# Nanobody design against ribonuclease P protein component from Phycisphaerales

Target sequence: MKRYRFTSAQRLHGKTDFSAVYKQGKRWYGGPLVVVAVPNDLTFNRLGLSVSRKVGNAVKRHRIKRLLRESFRLSQCEHPIGYDIIIIVRPHDLLAQVEYQTILLKSLSKLHAKWGQVNLDSVTESCPEG

Starting nanobody, numbered sequentially along the chain: QVQLVESGGGSVQAGGSLRLSCAASGRTFSDFFMAWFRQAPGKERENVAVILWDGSSTYYAESVKGRFTISRDNAKNTVYLQMNSLKPEDTAVYYCAADENGNEYYDLAEIYQYWGQGTQVTVSS

Modelled complex:
Amino acid sequence: MKRYRFTSAQRLHGKTDFSAVYKQGKRWYGGPLVVVAVPNDLTFNRLGLSVSRKVGNAVKRHRIKRLLRESFRLSQCEHPIGYDIIIIVRPHDLLAQVEYQTILLKSLSKLHAKWGQVNLDSVTESCPEG
Amino acid sequence: QVQLVESGGGSVQAGGSLRLSCAASGRTFSDFFMAWFRQAPGKERENVAVILWDGSSTYYAESVKGRFTISRDNAKNTVYLQMNSLKPEDTAVYYCAADENGNEYYDLAEIYQYWGQGTQVTVSS
Repeated sequence: MKRYRFTSAQRLHGKTDFSAVYKQGKRWYGGPLVVVAVPNDLTFNRLGLSVSRKVGNAVKRHRIKRLLRESFRLSQCEHPIGYDIIIIVRPHDLLAQVEYQTILLKSLSKLHAKWGQVNLDSVTESCPEG
Repeated sequence: QVQLVESGGGSVQAGGSLRLSCAASGRTFSDFFMAWFRQAPGKERENVAVILWDGSSTYYAESVKGRFTISRDNAKNTVYLQMNSLKPEDTAVYYCAADENGNEYYDLAEIYQYWGQGTQVTVSS
């Protein structure tokens, strides 16, 4: 996948995918986000979202889901590659997209280090920039 | 940190009733999704019932629906499982669990961060 789109292949689907990440993943507490990640055998990352009902009503939860998907999509070139990722959202005051993106990037860097996979080659080369 | 302690298990004849209690200590109980799971010998742990942090919604496994009732008392930091019309198939170790994050797929054991030690329920025919 060479596009900057958030495709179905980049999503965790159903209980089986979520269960595997929860069971085997390591966690990082990044303020309003708890990020769980486990290495996968793919050349790309996959994303699942869990937005607590304590965060707000359906409108607020859908808005946060959209902002997080956008943050993931727009920052793909900066992620360490080969992770299945769940973002768990805790109650908080709504942030701007760029703030969610900053938290996500820091969390993934910390999780990559926790997995002992400090990899100078983890910078994705699939992005179409020069 | 949260500690969960189950009580109220024991042996009962089929058709009988038991009430399990789970006392929580530590941080704010009213922030947690609470659940009961059970594990029969040789089987995987399975969800029995879930109750939202404020008691507003409950969910039950199909096998216990209509017979079991989950409830909570946030003033006493306690969750309960009223088990009526018990069957031998209900024999298991019952575990109390807590999830502070409000995850989707709340019937998955893997989402819960805090677990009690379990209490044995035995239903004889």

All structures and binding effects here are predictions from computer-generated interfaces, not measurements.

## CDR3 and the target's F18 and Y22

The first candidate changes the nanobody's Y to R at position 105 and Y to N at position 106. Y105 rests against target G14, K15 and F18, while Y106 has no stable contact. The pair is expected to reduce affinity sharply. No reliable pose emerges, perhaps because arginine sits poorly near the target's K15.

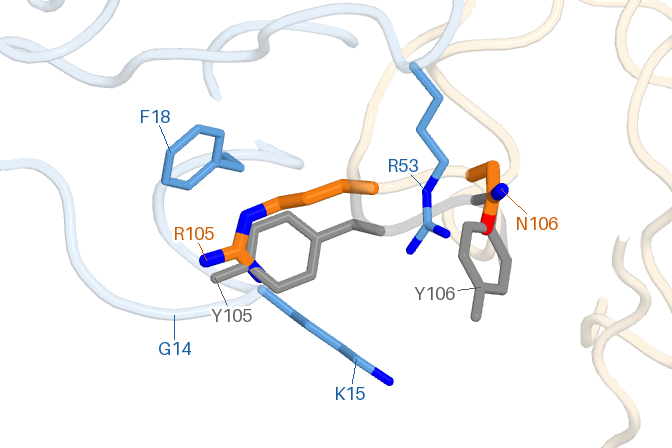
Y to R at position 105 and Y to N at position 106 near target G14, K15, F18 and R53, with old side chains gray, new ones orange and target residues blue. In every panel, a dashed line is a polar contact in that particular model; the discussion ignores those that don't recur across predictions.

Again from the starting design, the same Y105 is changed alone, to H. This is computed to be favorable and becomes the current lead. Histidine packs against target F18, Y22 and S50 and hydrogen-bonds to Y22, although nanobody N101 loses contacts. A smaller polar side chain seems to suit this site.

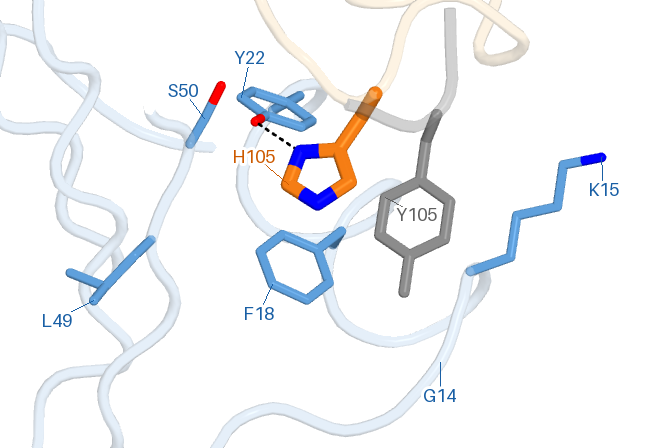
Y to H at position 105, with target K15, F18, Y22 and S50.

Four changes follow: F to N at position 33, S to R at position 57, N to F at position 101 and H to Q at position 105. F33, S57 and N101 only graze the target, while H105 holds the contacts just described. The set is expected to enhance affinity and is carried forward. N33 has no stable contact, R57 lies against target R53 despite their like charges, and F101 packs on target Y29 and I88. Q105 keeps its contacts with F18 and Y22 and bonds to the target's L49 backbone. The added packing and bonding may help, but no change can be credited alone.

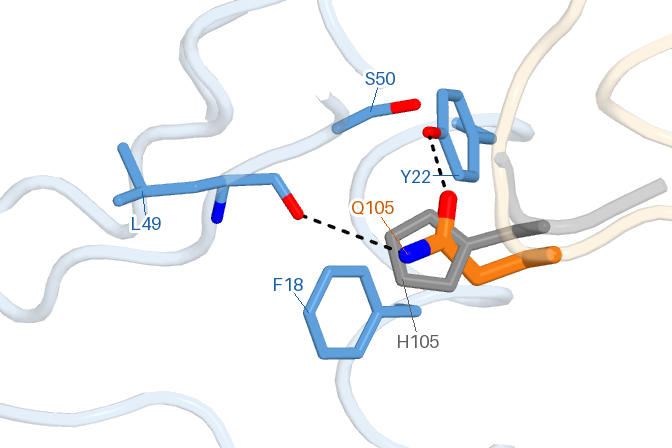
H to Q at position 105, with target F18, Y22, L49 and S50.

## CDR2, CDR3 and the target's L49 to K54 stretch

The next candidate changes G to A at position 102 and E to D at position 104. G102 bonds to target S52 through its backbone; E104 packs against and bonds to target S50 and V51, and forms a salt bridge with K65. The result is computed to be strongly unfavorable. A102 keeps its bond, but D104 touches only S52. Aspartate is probably too short to reach glutamate's partners.

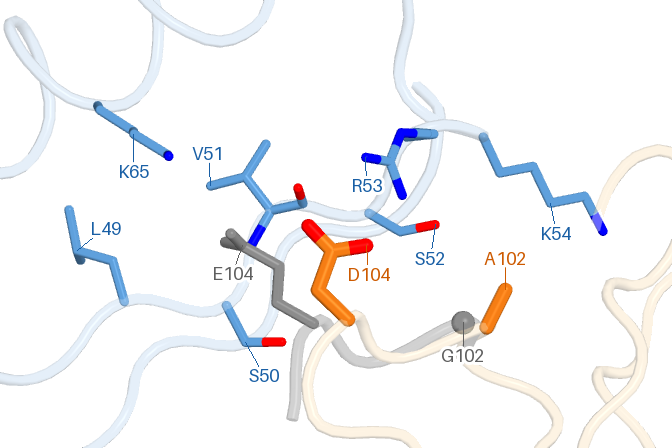
G to A at position 102 and E to D at position 104, with target S50, V51, S52 and K65.

Changing Q to G at position 113 removes a side chain with no stable target contact. Predicted affinity is essentially unchanged, and the current lead stays. Glycine makes no lasting contact either.

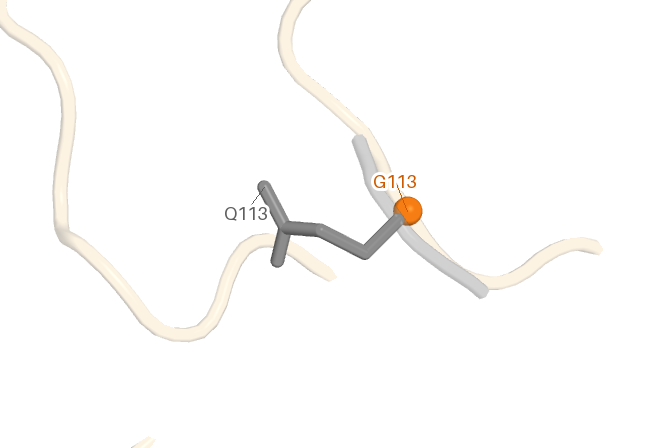
Q to G at position 113, with no target residue near enough to draw.

R to W at position 57 replaces the arginine lying against target R53. This is expected to reduce affinity. Tryptophan finds no steady partner, suggesting that the arginine's packing is useful despite its charge.

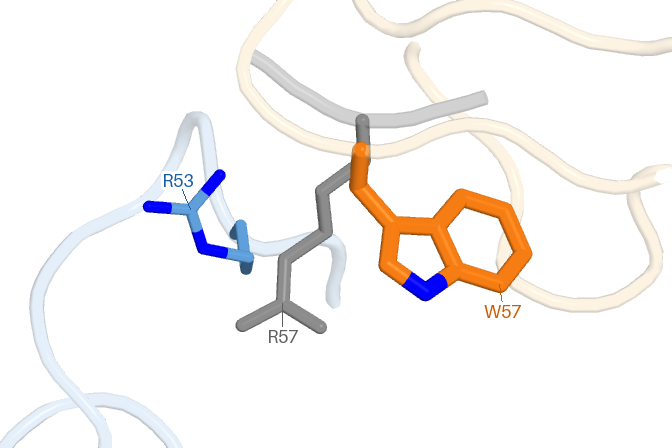
R to W at position 57, with target R53.

Another candidate combines W to E at position 53 with E to G at position 104. W53 packs against target R53 and K54, and E104 engages S50, V51 and K65. A large reduction in affinity is expected. The model finds no dependable pose, plausibly because two anchors go at once.

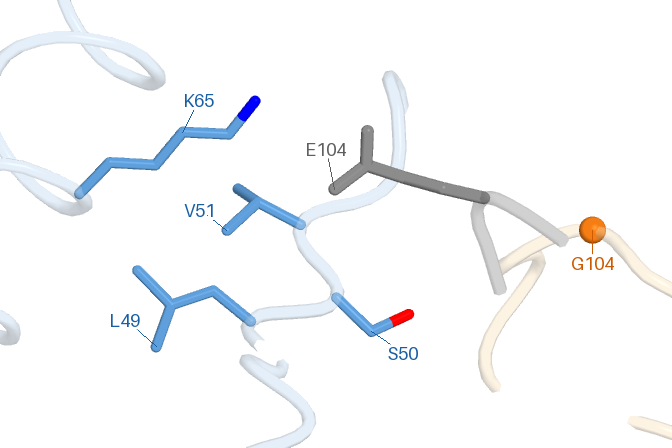
E to G at position 104, with target L49, S50, V51 and K65.

L to I at position 52 alters a residue that just brushes target R53. The change is computed to be unfavorable. Isoleucine brushes R53 too, so the contacts do not explain the loss.

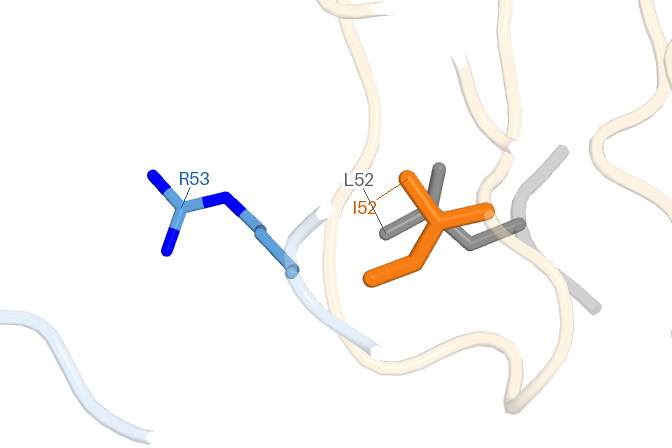
L to I at position 52, with target R53.

Q to E at position 105 replaces the amide that bonds to target Y22 and the L49 backbone. Affinity is expected to fall steeply. Glutamate still packs on F18 and Y22 and bonds to Y22 and S50, but the L49 bond disappears. The likely problem is a partly buried charge that cannot donate a hydrogen bond.

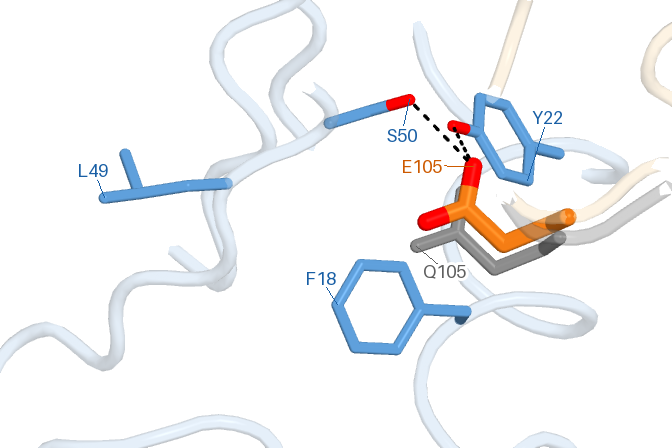
Q to E at position 105, with target F18, Y22, L49 and S50.

W to E at position 53 is next paired with E to L at position 100. W53 covers target R53 and K54, and the E100 backbone bonds to K54. This is computed to be highly unfavorable. L100 keeps that bond, while E53 touches only K54 and forms no salt bridge. Opposite charge may be a poor substitute for a broad ring, though the change at position 100 could contribute.

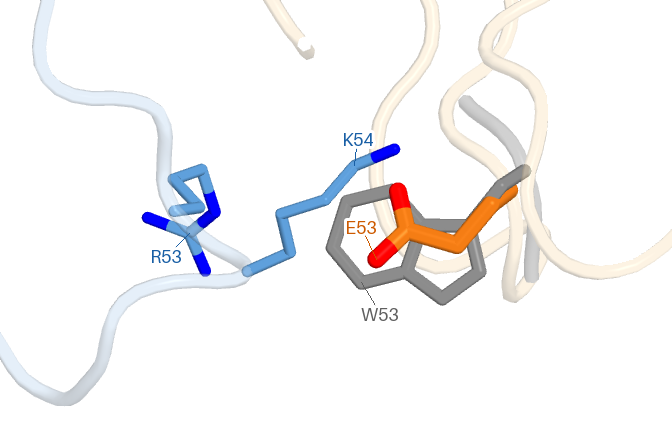
W to E at position 53, with target R53 and K54.

## CDR3 from the target's I88 to its K15

The following candidate changes F to L at position 101 and G to N at position 102. F101 packs on target Y29 and I88, and G102 has its backbone bond to S52. The pair is expected to enhance affinity and becomes the current lead. L101 keeps only I88, and N102 preserves the S52 bond. Nanobody D31 gains a salt bridge with target K54 and nanobody N103 now packs on I88, while E100 loses its bond. The benefit may come from the loops settling differently.

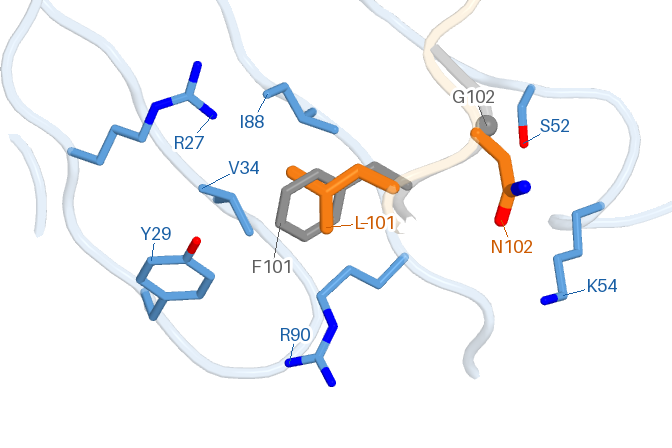
F to L at position 101 and G to N at position 102, with target Y29, S52, K54 and I88.

Q to F at position 105 comes with E to Q at position 110. Q105 now bonds to target Y22, S50 and L49; E110 bonds to target S19 and packs along S19, Y22 and K23. Together they are computed to be very unfavorable. F105 lies against G14, K15 and F18, as the original tyrosine did, and Q110 loses S19 while gaining a backbone bond to R27. Nanobody N103 and E104 also lose bonds, so the polar network around S50 appears to unravel.

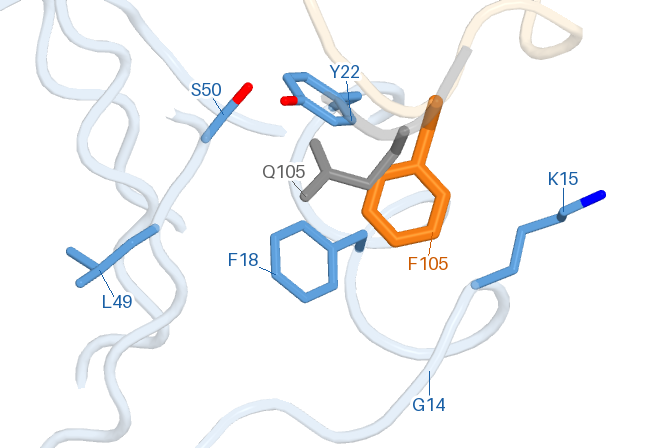
Q to F at position 105, with target K15, F18, Y22, L49 and S50.

N to E at position 103 alters a residue that bonds to target Y22 and S50 and packs on Y22 and I88. It is expected to reduce affinity greatly. Glutamate keeps everything except the S50 bond. As at position 105, a neutral amide seems to fit better than a carboxylate.

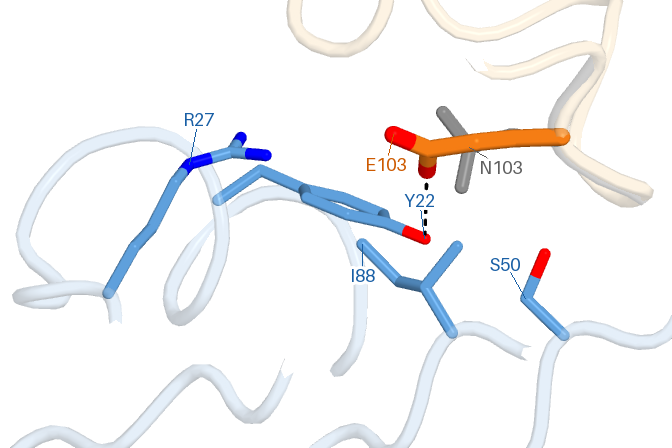
N to E at position 103, with target Y22, R27, S50 and I88.

One candidate changes Y to D at position 59, L to I at position 101, N to I at position 102 and L to Y at position 108. Y59 grazes target R53, L101 touches I88, N102 bonds to S52, and L108 nestles among K15, F18, S19 and Y22. The combination is computed to be strongly unfavorable. Both isoleucines retain the old contacts, but D59 has no steady partner and Y108 loses S19. Nanobody D107 loses its salt bridge with target K15, and N103 and E110 each lose a hydrogen bond. The bulkier tyrosine may displace its neighbors, though its effect is not isolated.

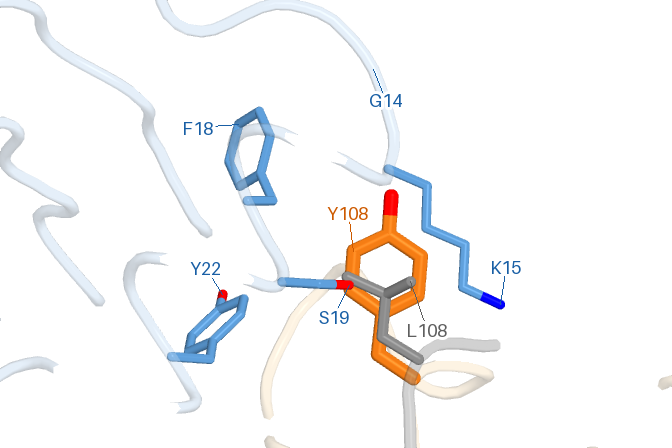
L to Y at position 108, with target K15, F18, S19 and Y22.

## Around the target's R53 and K54

D to N at position 31 neutralizes a residue with a backbone bond and a salt bridge to target K54. The computed effect is about neutral, and the change is not kept. Asparagine retains the backbone bond and replaces the salt bridge with a hydrogen bond, so the charge seems dispensable.

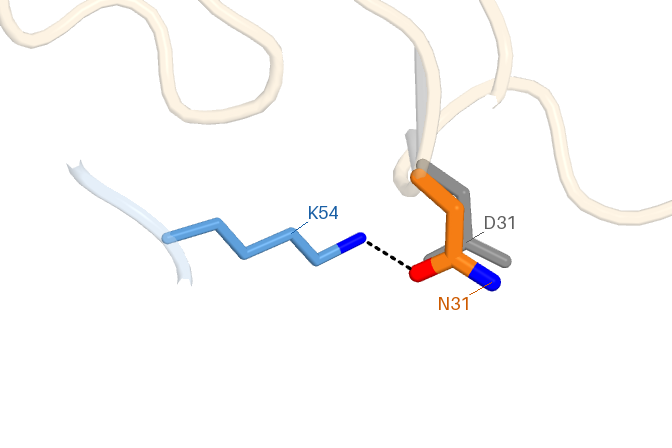
D to N at position 31, with target K54.

Y to F at position 59 is combined with N to G at position 102. Y59 lightly touches target R53, and the N102 backbone bonds to S52. Affinity is expected to decline. G102 keeps its bond, F59 has no stable contact, and nanobody D31 loses its salt bridge. Since that bridge seems dispensable, the missing hydroxyl or a looser loop may matter more.

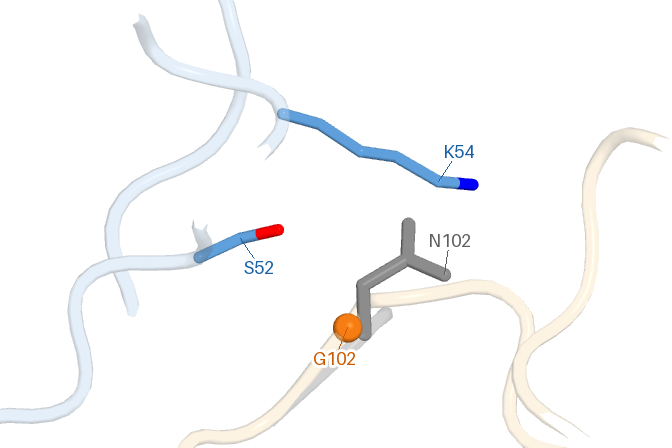
N to G at position 102, with target S52 and K54.

A further candidate changes L to G at position 52, R to N at position 57, E to R at position 104 and L to S at position 108. L52 and R57 contact target R53, E104 pairs with K65, and L108 packs from K15 to Y22. This set is computed to be severely unfavorable, and no credible pose is found. Placing a positive charge near K65 while stripping away packing is a plausible cause.

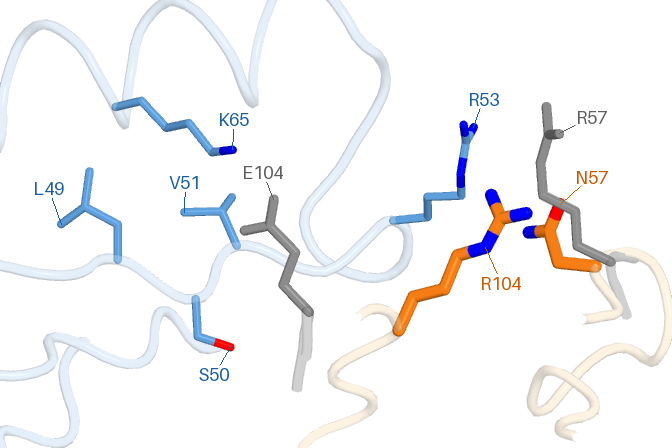
E to R at position 104 and R to N at position 57, overlaid on the current lead's pose, with target S50, V51, R53 and K65.

## The interface as a whole

The best design is the lead that gained L101 and N102, and it also carries N33, R57 and Q105. It has a confidently modelled interface and is expected to bind far more tightly than the starting nanobody.

Final sequence: QVQLVESGGGSVQAGGSLRLSCAASGRTFSDFNMAWFRQAPGKERENVAVILWDGSRTYYAESVKGRFTISRDNAKNTVYLQMNSLKPEDTAVYYCAADELNNEQYDLAEIYQYWGQGTQVTVSS

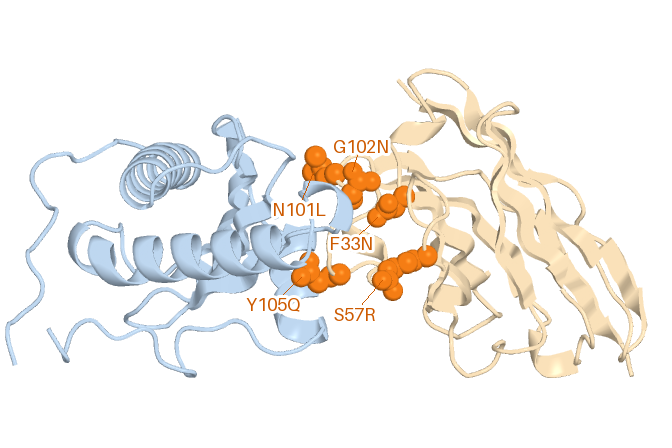
The final complex, with the target pale blue, the nanobody pale orange and side chains that differ from the start as orange spheres.

The predictions favor a polar CDR3 core: neutral amides at nanobody positions 103 and 105 for target Y22 and S50, and glutamate at 104 reaching V51 and K65. Around it they favor L101 on target I88, paired with N102, and the retention of D107, L108, E110 and I111 along the helix from K15 to K23. In CDR2, they favor keeping L52, W53 and R57 beside target R53, while position 31 accepts either D or N.

The predictions argue against carboxylates at 103 or 105, even though the target is rich in positive charge. Candidates that shorten or reverse the charge of E104, place phenylalanine or arginine at 105, or replace W53 or L108 also fare badly, although each carries other changes too.